# A nanobody on the helical face of a YfcL family protein

The binder covered a largely helical surface of a bacterial YfcL family protein, where hydrophobic side chains and glycines lay beside an acidic patch. Every structure and binding effect described here was inferred by computation, not measured.

Target sequence: MLEKYEQVIDQWIEDIVNNGDDDALFASGYLQGHVAVVLAKLDDAQESDFAALENNMAECMALARKELEDADFALVQTAWLDLRDRLLA

Starting nanobody, numbered sequentially along the chain: QVQLVESGGGLVQPGGSLRLSCAASGRFFLVSAMNWVRQPPGKGLEWVSGINMFGTDTTYADSVEGRFTIIRDNDKKMVYLQMTSLKTEDTAVYYCARTLPWSTILEYEGQGTQVTVSS

This is the structural model for those sequences.
């Protein structure tokens, strides 16, 4: 399960690197760092269901709201919704 | 467009200490791994140390491990290199460099800061 998530995330990043503008590169770079930490935590806890991933990512999004300016947070939030849809597909 | 400004270099005796600073600007700092590289006299660039975007994972060249510490302050957009037990072999111009998460390329544009270790 976690390996499948990593493959989806890698493809998502590759698409953005090949086709994205600076806004997309920023948002994906921000999310990629946080998602990597979350997946490592889930692996350590031997949790692999999507609900666990989504709950941890909600905490990451709360941190992003605090540390990013509004425009950058909006980009990250939109990017997370896109990545989440891909992970659920 | 990365802007990295190094400072804190100087002349120091062997066994001495220095702390180098790197002031960063731009939105990409928070998503970048940050690094120190150096150029000894008459030699090419060599990588010294790196730190991940969160400040939780640090790496060092074998030649400096145990003597140098890389630190980042994301609130101030600063990176530091705390150097101790300096040797004459540490004499170099030191540059701050960033690596974006999808890249392995070290990006640097500062003038560097000179460290000279001499009796």

At the start, binder R27 formed salt bridges with target D23 and D72 and lay against F26. Binder F28 covered target L25 and F26, while binder V31 met target F26, G29 and Y30. Binder M53 and F54 sat over target G33, with F54 also reaching target H34 and V37. Binder P101 rested on target G29, and binder W102 on target V17 and L25. Each mutant was built on, and compared with, the best design so far, called the reference.

## The site around target V17 and the acidic patch

R27→Q + F54→Y + W102→Y was predicted to reduce affinity sharply. No reliable pose emerged, so contacts could not show which change was responsible.

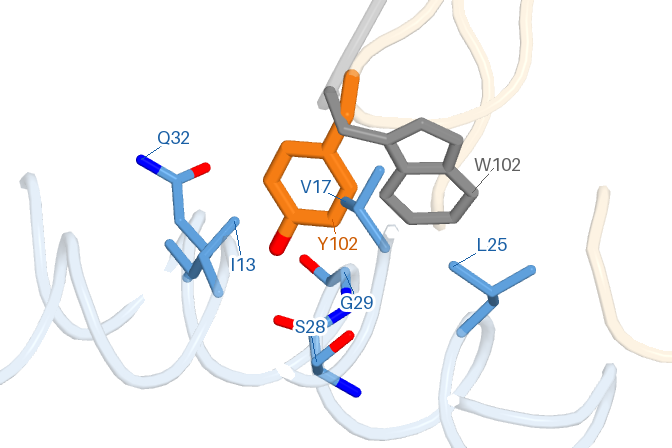
W102→Y, with the old side chain in gray, the new one in orange, and target residues including V17, L25 and S28 in blue. Throughout, dashed lines are the polar contacts of just the one model drawn; the description keeps to bonds found in a majority of the models.

W102→F left the modelled hold on the target tighter, and this mutant became the reference. The smaller ring kept target V17 and L25 and added I13, S28, G29 and Q32, suggesting that it settled in more closely than tryptophan. Binder F28 also gained target D22, and binder P101 gained target L25.

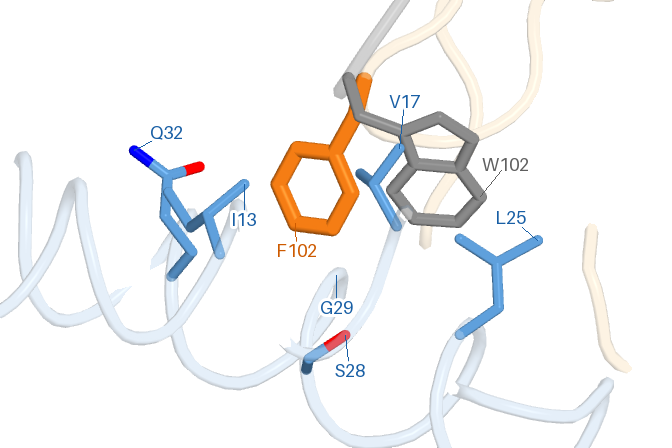
W102→F among target I13, V17, L25, S28, G29 and Q32.

The computed outcome of R27→T was a large loss, with no dependable pose. Short, neutral threonine probably could not replace arginine's salt bridges to target D23 and D72.

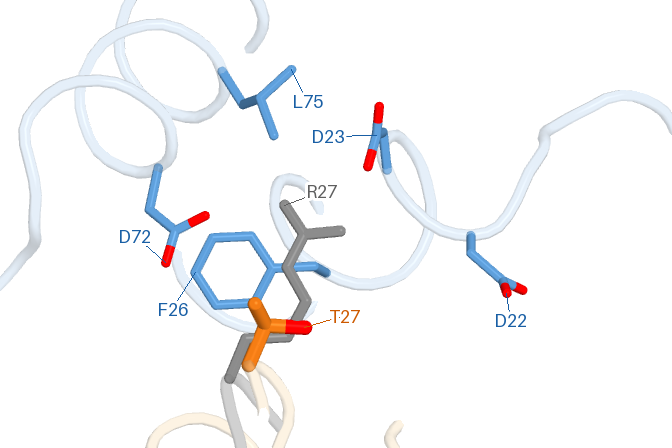
R27→T near target D23, F26 and D72.

## Around target L25, F26 and G29

Under V31→H, predicted binding was far worse, and the binder could not be placed with confidence. Valine had fitted against target F26, G29 and Y30, where a larger, more polar ring may have lacked room.

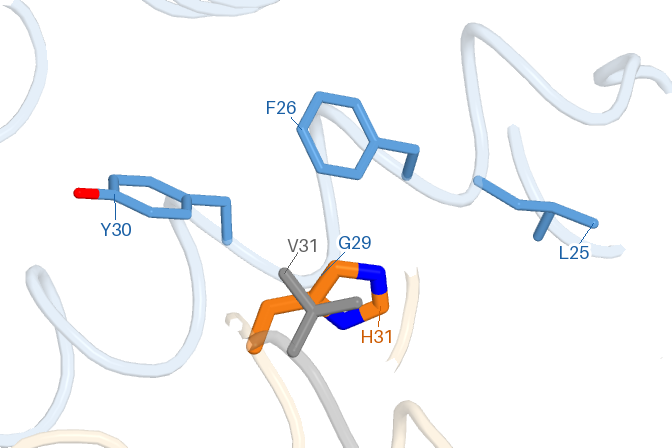
V31→H beside target F26, G29 and Y30.

F28→M was roughly affinity-neutral in the model and was not kept. Methionine lost target D22 but retained L25 and F26, so a flexible hydrophobic chain seemed an adequate substitute for the ring.

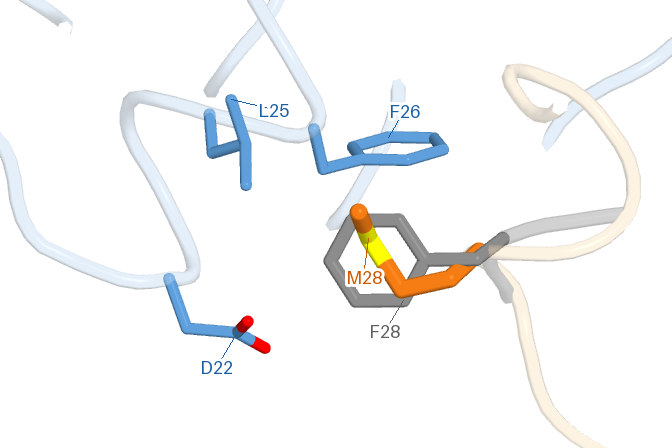
F28→M beside target D22, L25 and F26.

F102→M loosened the predicted hold. Methionine kept target I13 and V17 but gave up L25, S28, G29 and Q32, and binder P101 lost target L25. Here a slender chain apparently filled the site less well than a flat ring.

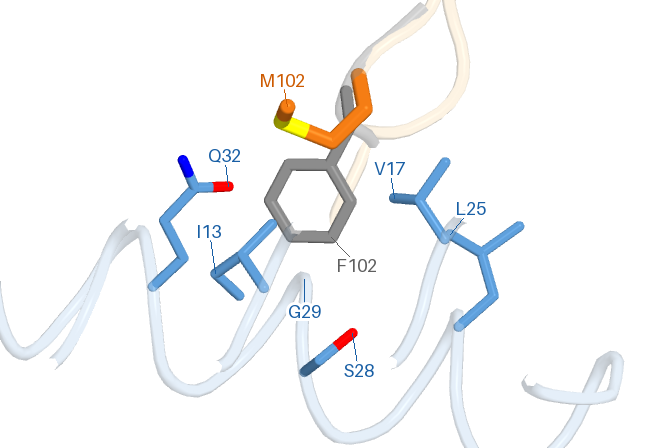
F102→M among target I13, V17, L25, S28, G29 and Q32.

For F28→D + M53→V + F54→T, the computed result was a large loss. Aspartate made no lasting contact where phenylalanine had covered target D22, L25 and F26, perhaps being repelled by the acidic patch. Valine left target G33 and only grazed H34, while threonine kept target H34 and V37 but lost G33. Binder L30 gained target Y30, binder P101 lost target L25, and binder D75 came near the like-charged target E67.

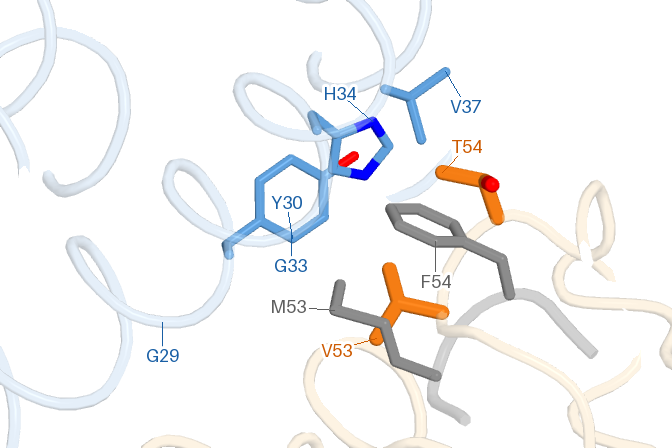
F54→T and M53→V near target G33, H34 and V37.

With F28→W, predicted binding was better, and the change joined F102 in the reference. Tryptophan met the same target D22, L25 and F26, possibly covering them more fully. Neighbouring binder R27 added packing against target D72.

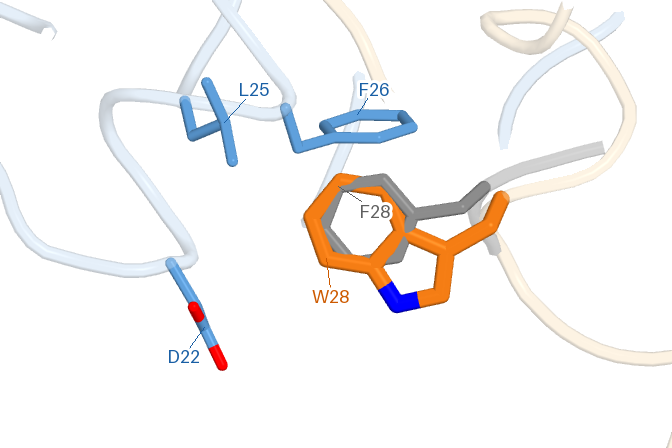
F28→W beside target D22, L25 and F26.

P101→F was modelled as an affinity-reducing change. The ring reached beyond target G29 to L25 and Q32, but binder F102 lost target I13, S28 and G29. The adjacent rings probably competed for space.

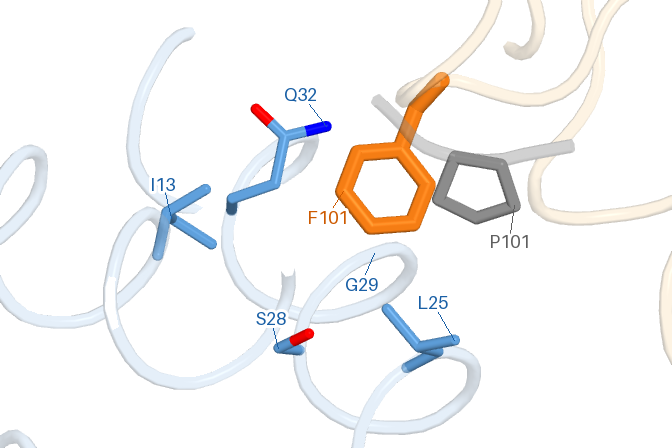
P101→F near target I13, L25, S28, G29 and Q32.

## Across the face from target V17 to E67

R27→Y + L30→I + F102→V left the expected hold far looser, in a different pose. Binder Y27 traded the acidic patch for target D10, I13 and E14, hydrogen bonding to D10 and E14. Binder position 30 moved from target E67 to V17, and binder V102 only brushed target H34 and V37. Losing both the salt bridges and the ring may have unmoored the binder.

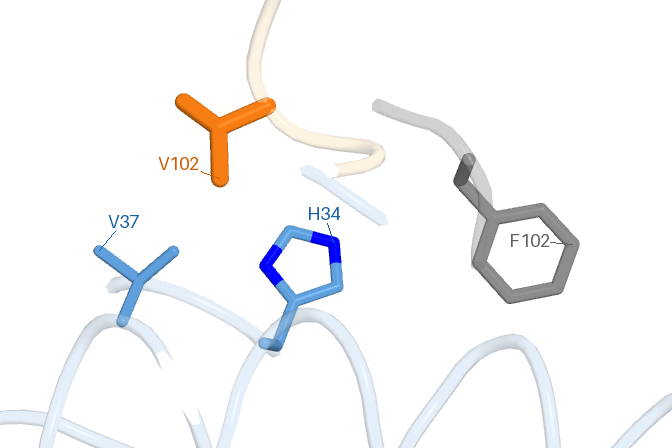
F102→V near target H34 and V37, with the old binder laid onto the new pose.

The predicted outcome of L30→V + M53→Q + F102→V was a large loss. Binder position 30 shifted from target E67 to Y30, and glutamine merely skimmed target G29 and G33 where methionine had packed against G33. Binder V102 kept only target V17. That underfilled site was a plausible cause, though not an isolated one.

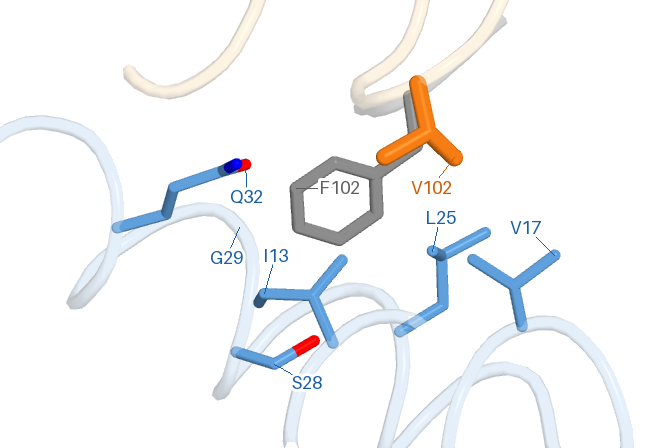
F102→V among target I13, V17, L25, S28, G29 and Q32.

Under W28→M + M53→W + F102→Y, modelled binding was far worse. Binder M28 lost target D22, binder R27 lost its packing on target D72, and binder W53 added target Y30 to G33. Tyrosine packed against target I13, V17 and L25 and hydrogen bonded to S28 and the backbone of S28 and G29. Reduced coverage at position 28 or bulk at 53 might have outweighed those bonds.

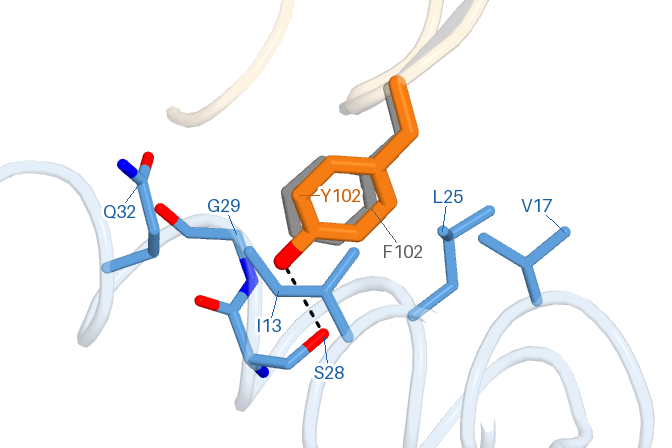
F102→Y among target I13, V17, L25, S28 and G29.

W28→M + L30→R + N52→D lowered the predicted affinity. Arginine gained a salt bridge with target E67 and contact with Y30, methionine retained target D22, L25 and F26, and binder position 52 still had no stable partner. Binder M53 lost target G33. The new salt bridge did not make the combination favorable.

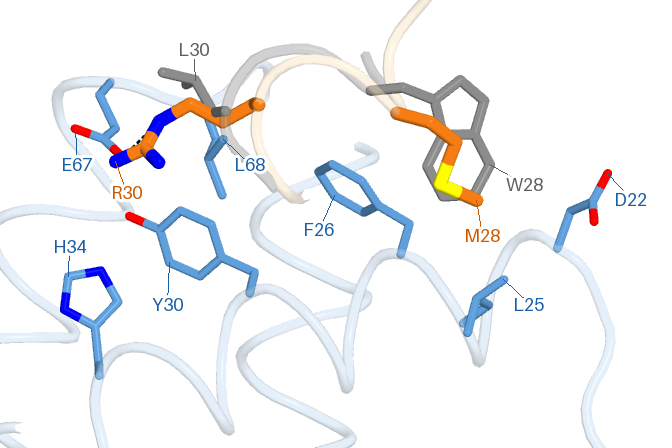
W28→M and L30→R near target D22, L25, F26, Y30 and E67.

## Target S28 to V37 and the acidic patch

N52→D + F54→L + F102→Y tightened the computed hold, and all three changes entered the reference. Tyrosine again kept target I13, V17 and L25 while hydrogen bonding to S28 and the backbone of S28 and G29. Leucine retained target H34 and V37 but not G33, binder M53 gained target Y30, and binder D52 made no lasting contact. The hydroxyl offered a plausible explanation, but no mutant tested it alone.

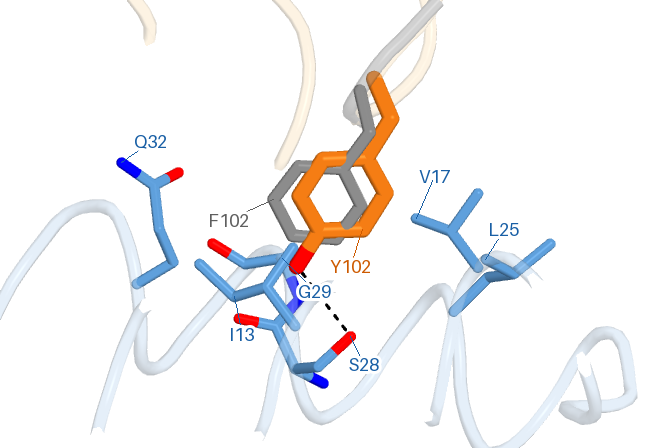
F102→Y beside target I13, V17, L25, S28 and G29.

The modelled result of P101→A was a loss. Proline had rested on target G29, whereas alanine only grazed G29 and Q32, although binder L30 gained target Y30 and binder Y102 gained packing on target G29. Proline may have supplied both a close fit and a stiffer loop.

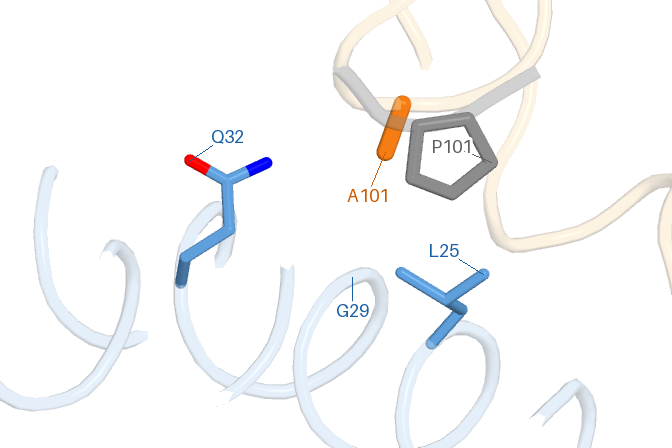
P101→A near target L25, G29 and Q32.

Under R27→Q, predicted binding was worse. Glutamine still lay against target F26 and D72 and hydrogen bonded to D72, but the salt bridges were gone. This suggested that charge mattered beyond packing and polarity.

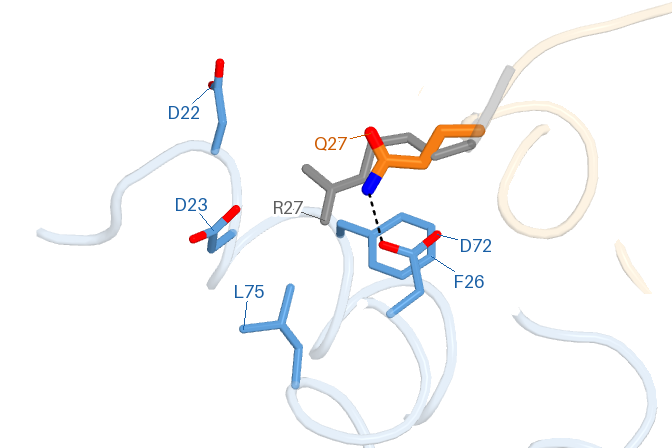
R27→Q near target D23, F26 and D72.

R27→K + M53→Y + Y102→T was strongly affinity-reducing in the model. Lysine kept the salt bridge to target D72 but not D23, and threonine lost tyrosine's hydrogen bonds and scarcely reached target V17 and L25. Binder L54 exchanged target V37 for G33. New hydrogen bonds from binder Y53 to the backbone of target G29, Y30 and G33 did not compensate.

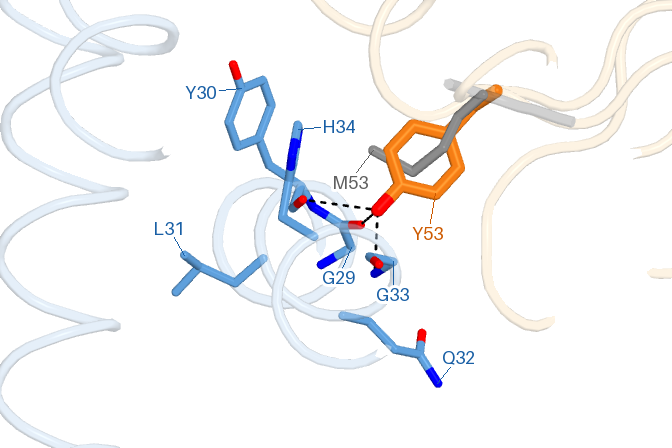
M53→Y beside target G29, Y30 and G33.

## The whole interface

The best design carried F28→W + N52→D + F54→L + W102→Y relative to the start. It was predicted to bind far better than the starting nanobody, with a confidently modelled interface.

Final sequence: QVQLVESGGGLVQPGGSLRLSCAASGRWFLVSAMNWVRQPPGKGLEWVSGIDMLGTDTTYADSVEGRFTIIRDNDKKMVYLQMTSLKTEDTAVYYCARTLPYSTILEYEGQGTQVTVSS

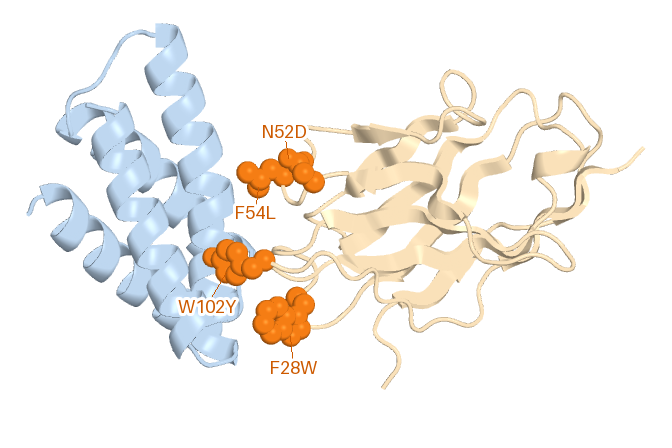
The final complex, with the target in pale blue, the binder in pale orange, and side chains that differ from the start as orange spheres.

The predictions favored arginine at binder position 27, bridging target D23 and D72, and a broad aromatic side chain at 28, preferably tryptophan, over target D22 and F26. At 102 they favored a single aromatic ring against target I13, V17 and L25. Phenylalanine helped on its own, and tyrosine, which added hydrogen bonds, belonged to the best combination.

Over target G29 and G33, where glycine leaves the helix backbone exposed, the predictions favored keeping compact binder V31 and P101 and flexible M53. A hydrophobic residue at binder position 54 covered target H34 and V37, though the separate contributions of L54 and D52 remained unresolved.

The changes to avoid were neutralizing position 27, putting histidine at 31, replacing proline at 101 and removing the ring at 102. Aspartate at 28 and replacements at 53 appeared only in combinations that fared far worse. Added contacts, even a salt bridge, brought no predicted gain when the same mutant gave up the favored side chains at 27, 28 or 102.